The target is UPF0358 protein lwe1048 from Listeria welshimeri serovar 6b.

Target sequence: MANKKKDHREEAVELLKQDAKRILQLIKVQMDNLTLPQCPAYEEVLDTQMYGLSREINFATRLGLIEPEEGKNLISALEKELSTLHELSMSKK

Starting nanobody, numbered sequentially along the chain: QLQLVESGGGLVQAGGSMRLSCAASRNTELLTVGWHRQAPGKQRELVAKIVLDDTKYADSVKGRFTISRDNTKNTVYLQMNSLKVEDTAVYYCAAGLITGEFEYWGQGTQVTVSS

Computed backbone of the complex, before any changes:
Amino acid sequence: MANKKKDHREEAVELLKQDAKRILQLIKVQMDNLTLPQCPAYEEVLDTQMYGLSREINFATRLGLIEPEEGKNLISALEKELSTLHELSMSKK
Amino acid sequence: QLQLVESGGGLVQAGGSMRLSCAASRNTELLTVGWHRQAPGKQRELVAKIVLDDTKYADSVKGRFTISRDNTKNTVYLQMNSLKVEDTAVYYCAAGLITGEFEYWGQGTQVTVSS
Repeated sequence: MANKKKDHREEAVELLKQDAKRILQLIKVQMDNLTLPQCPAYEEVLDTQMYGLSREINFATRLGLIEPEEGKNLISALEKELSTLHELSMSKK
Repeated sequence: QLQLVESGGGLVQAGGSMRLSCAASRNTELLTVGWHRQAPGKQRELVAKIVLDDTKYADSVKGRFTISRDNTKNTVYLQMNSLKVEDTAVYYCAAGLITGEFEYWGQGTQVTVSS
């Protein structure tokens, strides 16, 4: 394989995107269901998923498969969505 | 740190097609990327964006415009078909950390649709 480093990066980026999409979907489901009773543990699930993603990003960064700024950008995007969810849930109450 | 440069704008007849390109100075795979436009006297509006490979479009361009990204070339495209005079605007490439907010902007490229 002529592009082994590039292939590993492509795999890492795809896995990170998949995990980020899962977190984003969980956030959007909560946003769409603010008027329904929600289990308080939903925040704990989101926090656990965010922590897991941050560890995956750290690992990929240490291997040189992504740039540190790329990882920070991805986490910041998801944290902004979480902040929007918090704002919406507060206005519901 | 991230530079975005648009190209491909110009003059086109109504009903025609045009493709805009946005060259990025580094990889944007983990960013939100998109296109905005601003017509004279109007507020800048989102046209299309890609968030983690999910695409979204303004209602006014759905079915006519297609956003895409070629990550091997660090390039974002906007294919514009069935162009209307109302599509006349300066088109901006943008990238950002958060869905709905963009931190990096190109200089813009003029698209003029004549009847």

All structures and binding outcomes here are computed predictions, and none has been measured.

## Design 1: V33M + L97G

With V33M + L97G, the model finds the nanobody far more likely to bind. The binder's Leu97, in CDR3, lies against target Asn73, whereas Gly97 hydrogen-bonds to it through the backbone. The pose shifts, relieving like-charge approaches to target Glu14 and Lys17. Position 33 has no steady contact before or after. Glycine may let the loop settle differently, but neither substitution is tested alone. Both enter the running best.

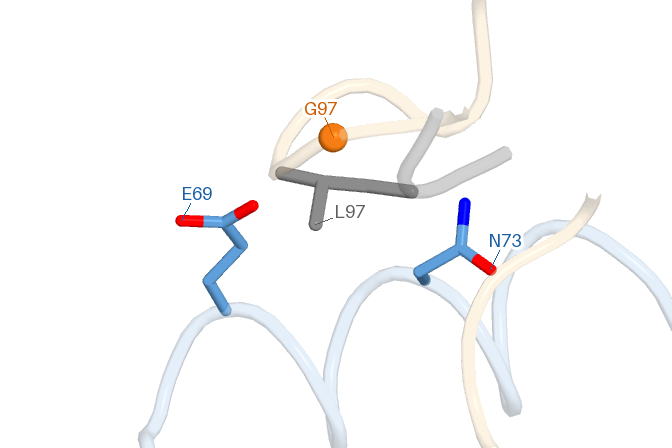
L97G near target Glu69 and Asn73, with the old binder laid onto the new pose, the old side chain gray, the new residue orange and target residues blue. These views use one predicted model apiece and draw its polar contacts as dashes; the text follows the consensus of the predictions, so the two can differ.

## Design 2: D53E + E101Q

D53E + E101Q lowers the predicted likelihood of binding. The binder's Glu53 preserves the salt bridge to target Lys21, but neutral Gln101 gives up the one to target Lys80. The backbone bond from Gly97 also disappears. The lost charge is a plausible cause, and the running best stands.

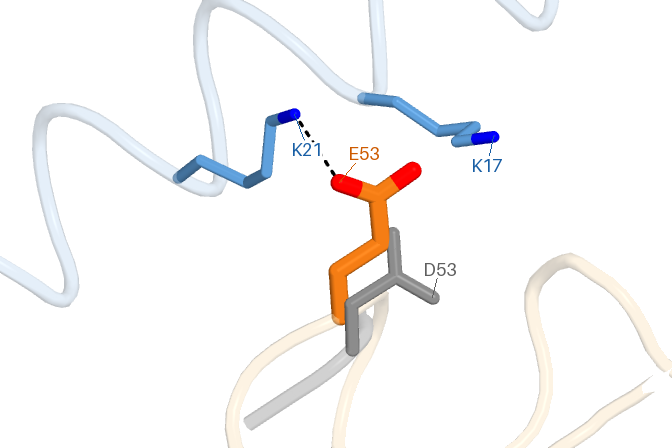
D53E beside target Lys17 and Lys21.

## Design 3: K56Y + G97L + E101R

K56Y + G97L + E101R is far less likely to bind, by the model. No reliable pose emerges, so only the old contacts offer clues. The substitutions remove the salt-bridge partners of target Glu81 and Lys80 and restore bulk beside target Asn73. Any of these could hurt.

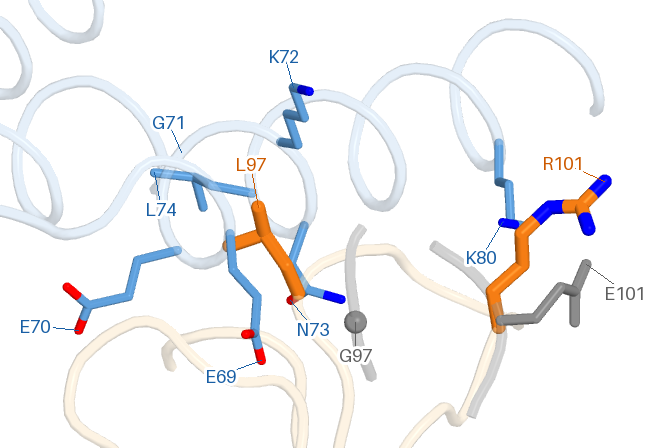
G97L and E101R laid onto the earlier pose, with target residues Glu69 through Leu74 and Lys80.

## Design 4: N27Y + L52W + G96L

The modelled chance of binding falls sharply with N27Y + L52W + G96L, and the binder cannot be placed with confidence. In the running best, Asn27 and Gly96 only graze the target, while Leu52 in CDR2 nestles among target Lys17, Ala20, Lys21 and Leu74. All three replacements are larger, which suggests crowding.

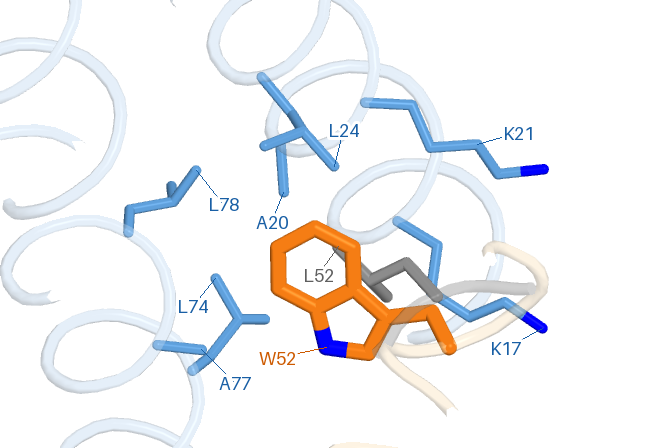
L52W among target residues including Lys17, Ala20, Lys21 and Leu74.

## Design 5: E101I

E101I alone makes binding far less likely in the prediction. The binder's Glu101 pairs with target Lys80, and isoleucine offers that charged amine only hydrocarbon. There is no dependable new pose to inspect, but the result suggests that an acid suits this CDR3 position, consistent with the designs carrying glutamine or arginine.

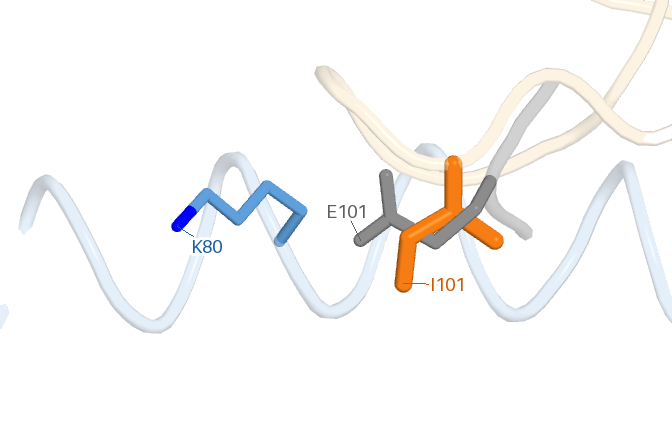
E101I beside target Lys80.

## Design 6: T28V

T28V is more likely to bind, by the model, and becomes the running best. Neither threonine nor valine at this CDR1 position touches the target steadily. Elsewhere, binder Val51 gains contact with target Ala77, while binder Glu103 approaches the like-charged target Glu69. These contacts do not clearly explain the gain.

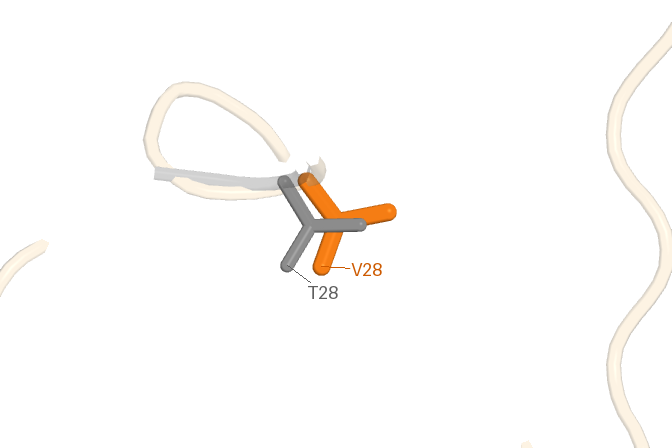
T28V, with no target residue near enough to draw.

## Design 7: D54Y + G97K + G100E

The model rates D54Y + G97K + G100E far less likely to bind and finds no convincing pose. Tyrosine cannot replace the salt bridge from binder Asp54 to target Lys28. The two glycines make backbone hydrogen bonds to target Asn73 and Lys80, close approaches that long side chains may obstruct.

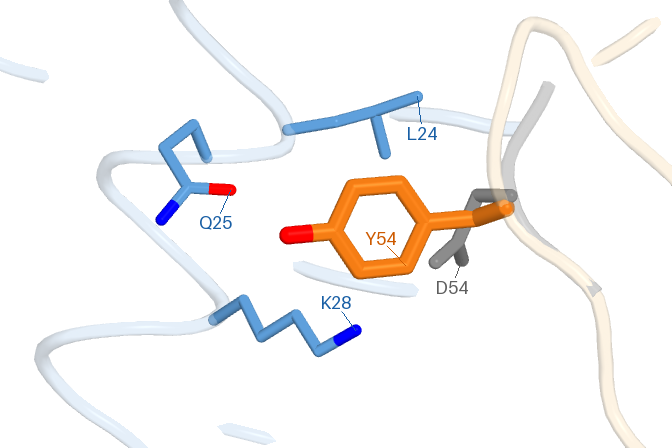
D54Y laid onto the earlier pose, near target Leu24, Gln25 and Lys28.

## Design 8: G97D

G97D brings a large drop in the predicted likelihood of binding. The binder's Asp97 trades the backbone bond to target Asn73 for contact with Ala77 and a salt bridge to Lys80. The binder shifts, and its Leu30 and Leu31 leave target Glu70. A new salt bridge apparently cannot repay the disruption of the surrounding interface.

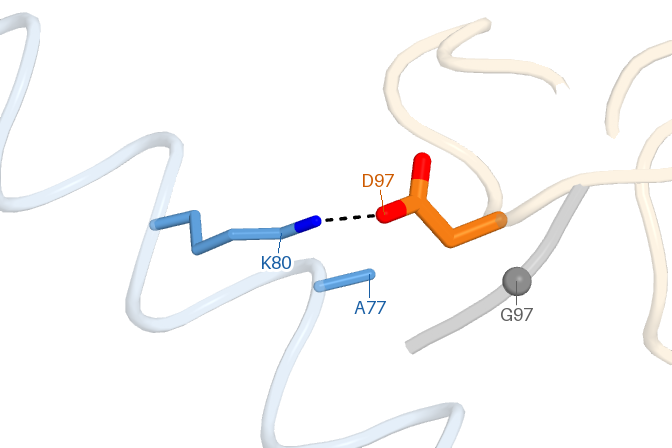
G97D near target Ala77 and Lys80, with the old binder laid onto the new pose.

## Design 9: L52W

On its own, L52W leaves the design far less likely to bind, by the model. Tryptophan keeps contact with target Ala20 and Leu74 but exchanges Lys17 and Lys21 for Leu24 and Leu78. The binder's Leu31, Val51 and Tyr104 each lose a contact, so accommodating the ring seems to disturb all three loops.

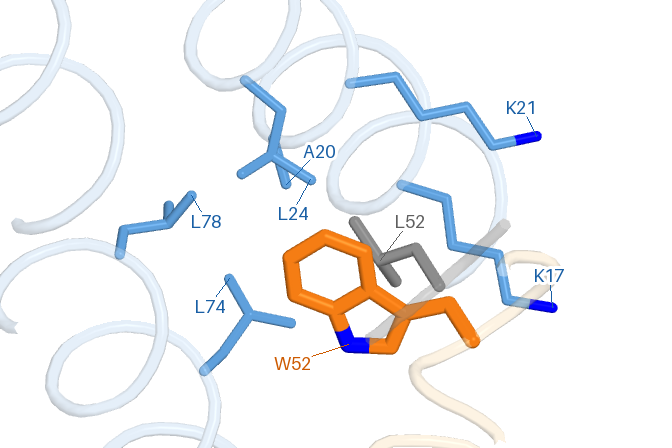
L52W with target Lys17, Ala20, Lys21, Leu24, Leu74 and Leu78.

## Design 10: L30F + G97T

Binding is predicted to be much less likely with L30F + G97T. The binder's Phe30 adds target Lys17 and Leu74 to leucine's contacts with Val13 and Glu70. However, binder Thr97 merely brushes target Asn73, and the backbone bonds to that residue from binder positions 97 and 32 vanish. These losses may outweigh the extra packing.

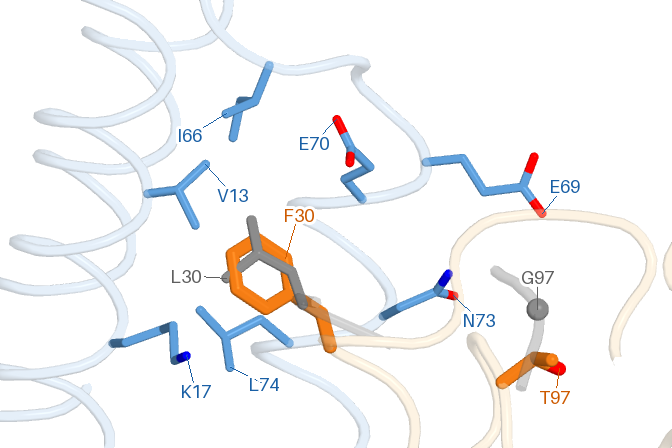
L30F and G97T with target residues including Val13, Lys17, Glu70, Asn73 and Leu74.

## Design 11: V51G + L52W + Y104K

V51G + L52W + Y104K greatly reduces the modelled chance of binding. In a shifted pose, binder Trp52 keeps leucine's partners, but Gly51 loses target Ala77 and Lys104 loses tyrosine's hydrogen bond and packing with target Glu69. Offering an opposite charge does not guarantee a salt bridge.

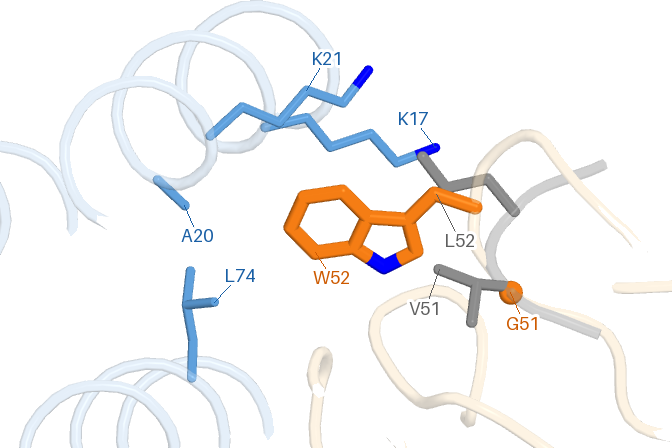
L52W and V51G near target Lys17, Ala20, Lys21 and Leu74, with the old binder laid onto the new pose.

## Design 12: T99V

T99V leaves the predicted likelihood of binding about the same. The binder's Thr99 only skims target Ser76, and valine makes no steady contact. Two neighboring backbone bonds disappear, and binder Glu101 rests against target Lys80 without its salt bridge, so those bonds may not be indispensable. The running best keeps threonine.

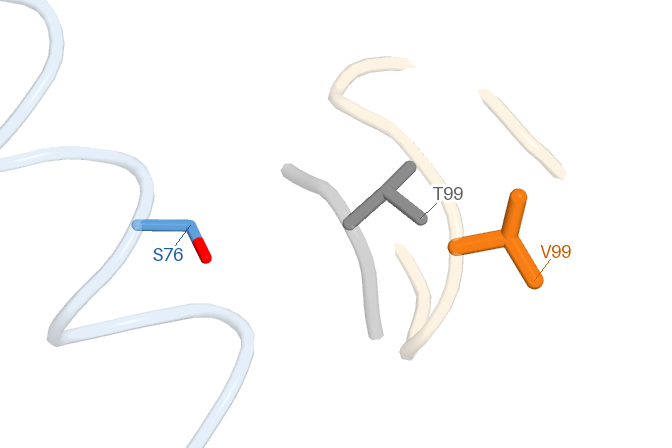
T99V beside target Ser76.

## Design 13: I98R

With I98R, the nanobody is about as likely to bind as the running best, by the model. Arginine loses contact with target Glu69 but retains the packing on Lys72 and the backbone bond to Ser76. That bond needs no particular side chain, which may explain the tolerance. The substitution is not carried forward.

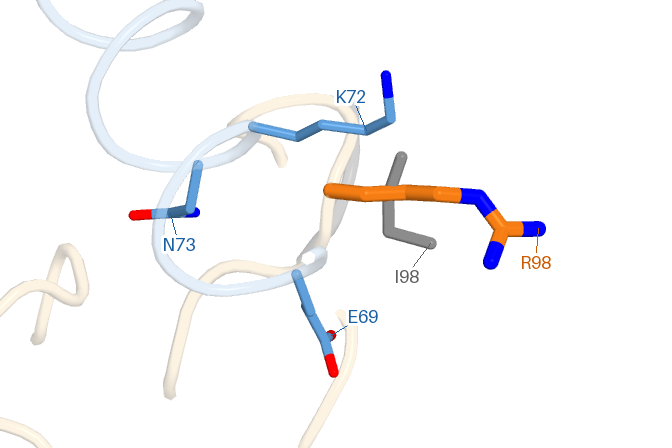
I98R near target Glu69, Lys72 and Asn73.

## Design 14: L30F + L31N + K56D

L30F + L31N + K56D raises the predicted likelihood of binding, and all three substitutions join the running best. The binder's Phe30 reaches beyond target Val13 and Glu70 to Leu16, Lys17 and Leu74, a patch whose aliphatic carbons suit a broad ring. Binder Asn31 keeps target Asn73 but releases Glu70.

The charge reversal at binder position 56 moves its salt bridge from target Glu81 to Lys28. Asp56 remains near the like-charged Glu81, which now pairs with binder Lys49. No substitution can take sole credit, although the result suggests that G97T is the liability in design 10.

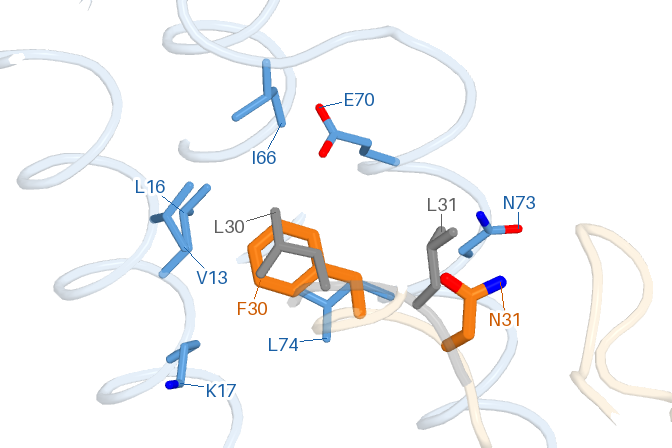
L30F and L31N with target residues including Val13, Leu16, Lys17, Asn73 and Leu74.

## Design 15: E29D + N31D + D54G

By the model, E29D + N31D + D54G is far less likely to bind. The binder's shorter Asp29 forms its salt bridge with target Arg9 instead of Lys17 and sits near acidic Glu70. Binder Asp31 loses target Asn73, and Gly54 gives up target Leu24 and Lys28. The pose shifts and further salt bridges break, suggesting that CDR2 has lost its anchorage.

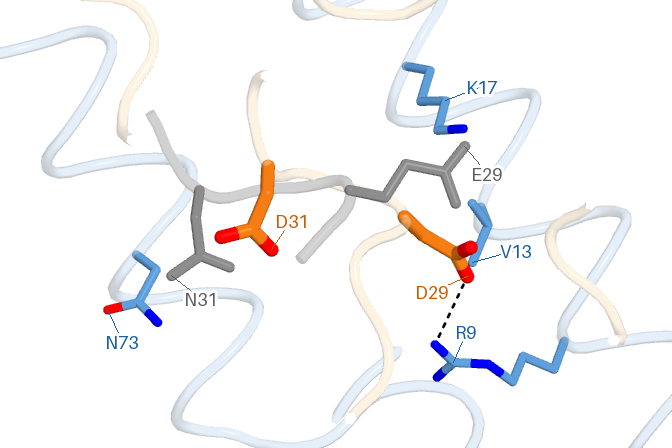
E29D and N31D near target Arg9, Val13, Lys17 and Asn73.

## Design 16: L52F

L52F sharply lowers the computed chance of binding. The binder's Leu52 fits against target Ala20 and Lys21, whereas phenylalanine yields no trustworthy pose. Together with L52W, this suggests that the helix surface accommodates a branched aliphatic side chain better than a rigid aromatic ring.

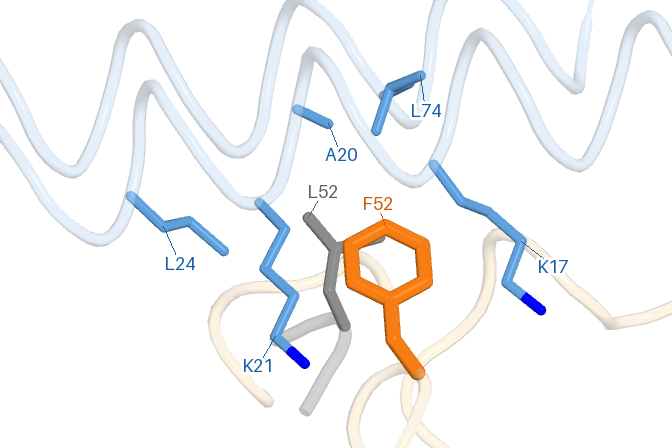
L52F among target Lys17, Ala20, Lys21, Leu24 and Leu74.

## Design 17: N27Y + D53Y

N27Y + D53Y comes out far less likely to bind in the model, with no reliable placement. In the running best, Asn27 is peripheral, while Asp53 packs against target Lys21 and pairs with its charge. Losing that pair may be responsible, but Tyr27 could also contribute.

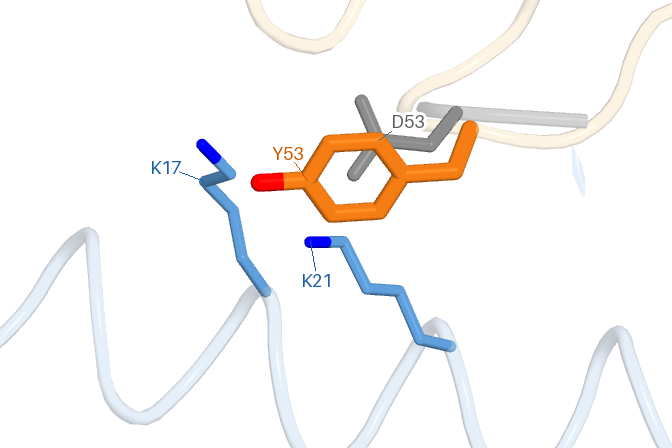
D53Y laid onto the earlier pose, beside target Lys17 and Lys21.

## Design 18: E29H + G97L + G100S

For E29H + G97L + G100S, predicted binding becomes much less likely. The binder's His29 exchanges the salt bridge to target Lys17 for contact with Val13 and a hydrogen bond to Glu70. Binder Leu97 presses on target Asn73, which glycine now only grazes, and position 100 stays marginal. The pose shifts, returning binder Asp53 toward target Glu14 as in the starting design, perhaps because leucine is back.

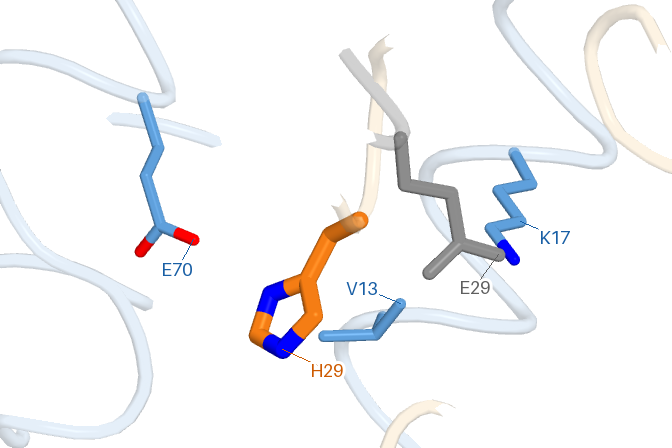
E29H near target Val13, Lys17 and Glu70.

## Design 19: N31E + T32R

N31E + T32R is far less likely to bind, according to the model. The binder's Glu31 adds a hydrogen bond to target Asn73. Where Thr32 hardly reaches target Ala77, arginine lies against both Ala77 and the positive Lys80. Repulsion and crowding may explain why binder Glu29, Phe30 and Ile98 each lose a contact.

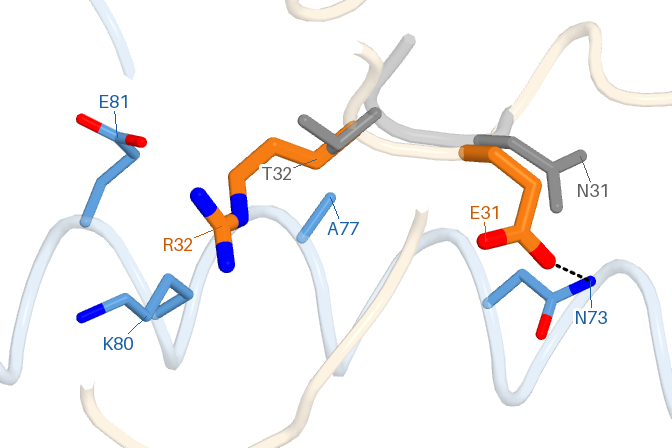
T32R and N31E near target Asn73, Ala77, Lys80 and Glu81.

## What the target asks of a binder

The overall best is design 14, which carries T28V + L30F + L31N + V33M + K56D + L97G. Its interface is confidently predicted, and by the model it is far more likely to bind than the starting nanobody.

Final sequence: QLQLVESGGGLVQAGGSMRLSCAASRNVEFNTMGWHRQAPGKQRELVAKIVLDDTDYADSVKGRFTISRDNTKNTVYLQMNSLKVEDTAVYYCAAGGITGEFEYWGQGTQVTVSS

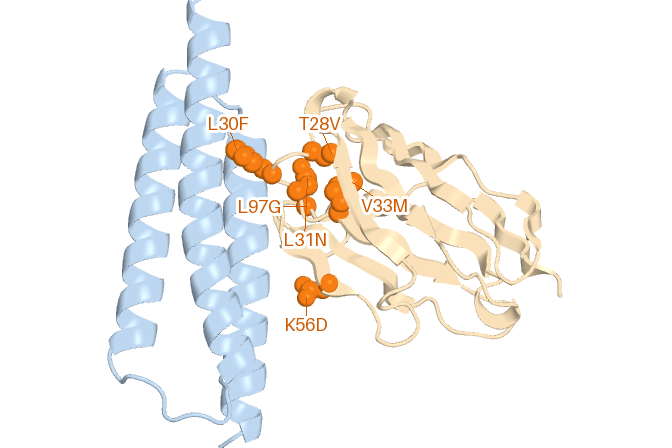
The final complex, with the target pale blue, the binder pale orange and side chains that differ from the start as orange spheres.

The predictions favor acidic side chains facing the lysines on the target's helices: binder Glu29 with target Lys17, Asp53 with Lys21, Asp54 and Asp56 with Lys28, and Glu101 with Lys80. The binder's Arg26 and Lys49 answer target Glu69 and Glu81.

They also favor hydrophobic residues sized to their sites: binder Phe30 over target Val13, Leu16 and Leu74, Val51 against Leu24, and Leu52 against Ala20 and Lys21. Beside target Asn73, the binder does best with Asn31 and Gly97, while its Ile98 backbone bonds to target Asn73 and Ser76. Valine is preferred at binder position 28 for no clear reason, and positions 98 and 99 tolerate the substitutions tried.

The predictions argue most directly against an aromatic ring at binder position 52, aspartate at 97 and isoleucine at 101. The combined substitutions also caution against other side chains at 97, removal of the CDR2 acids, and positive charge beside target Lys80.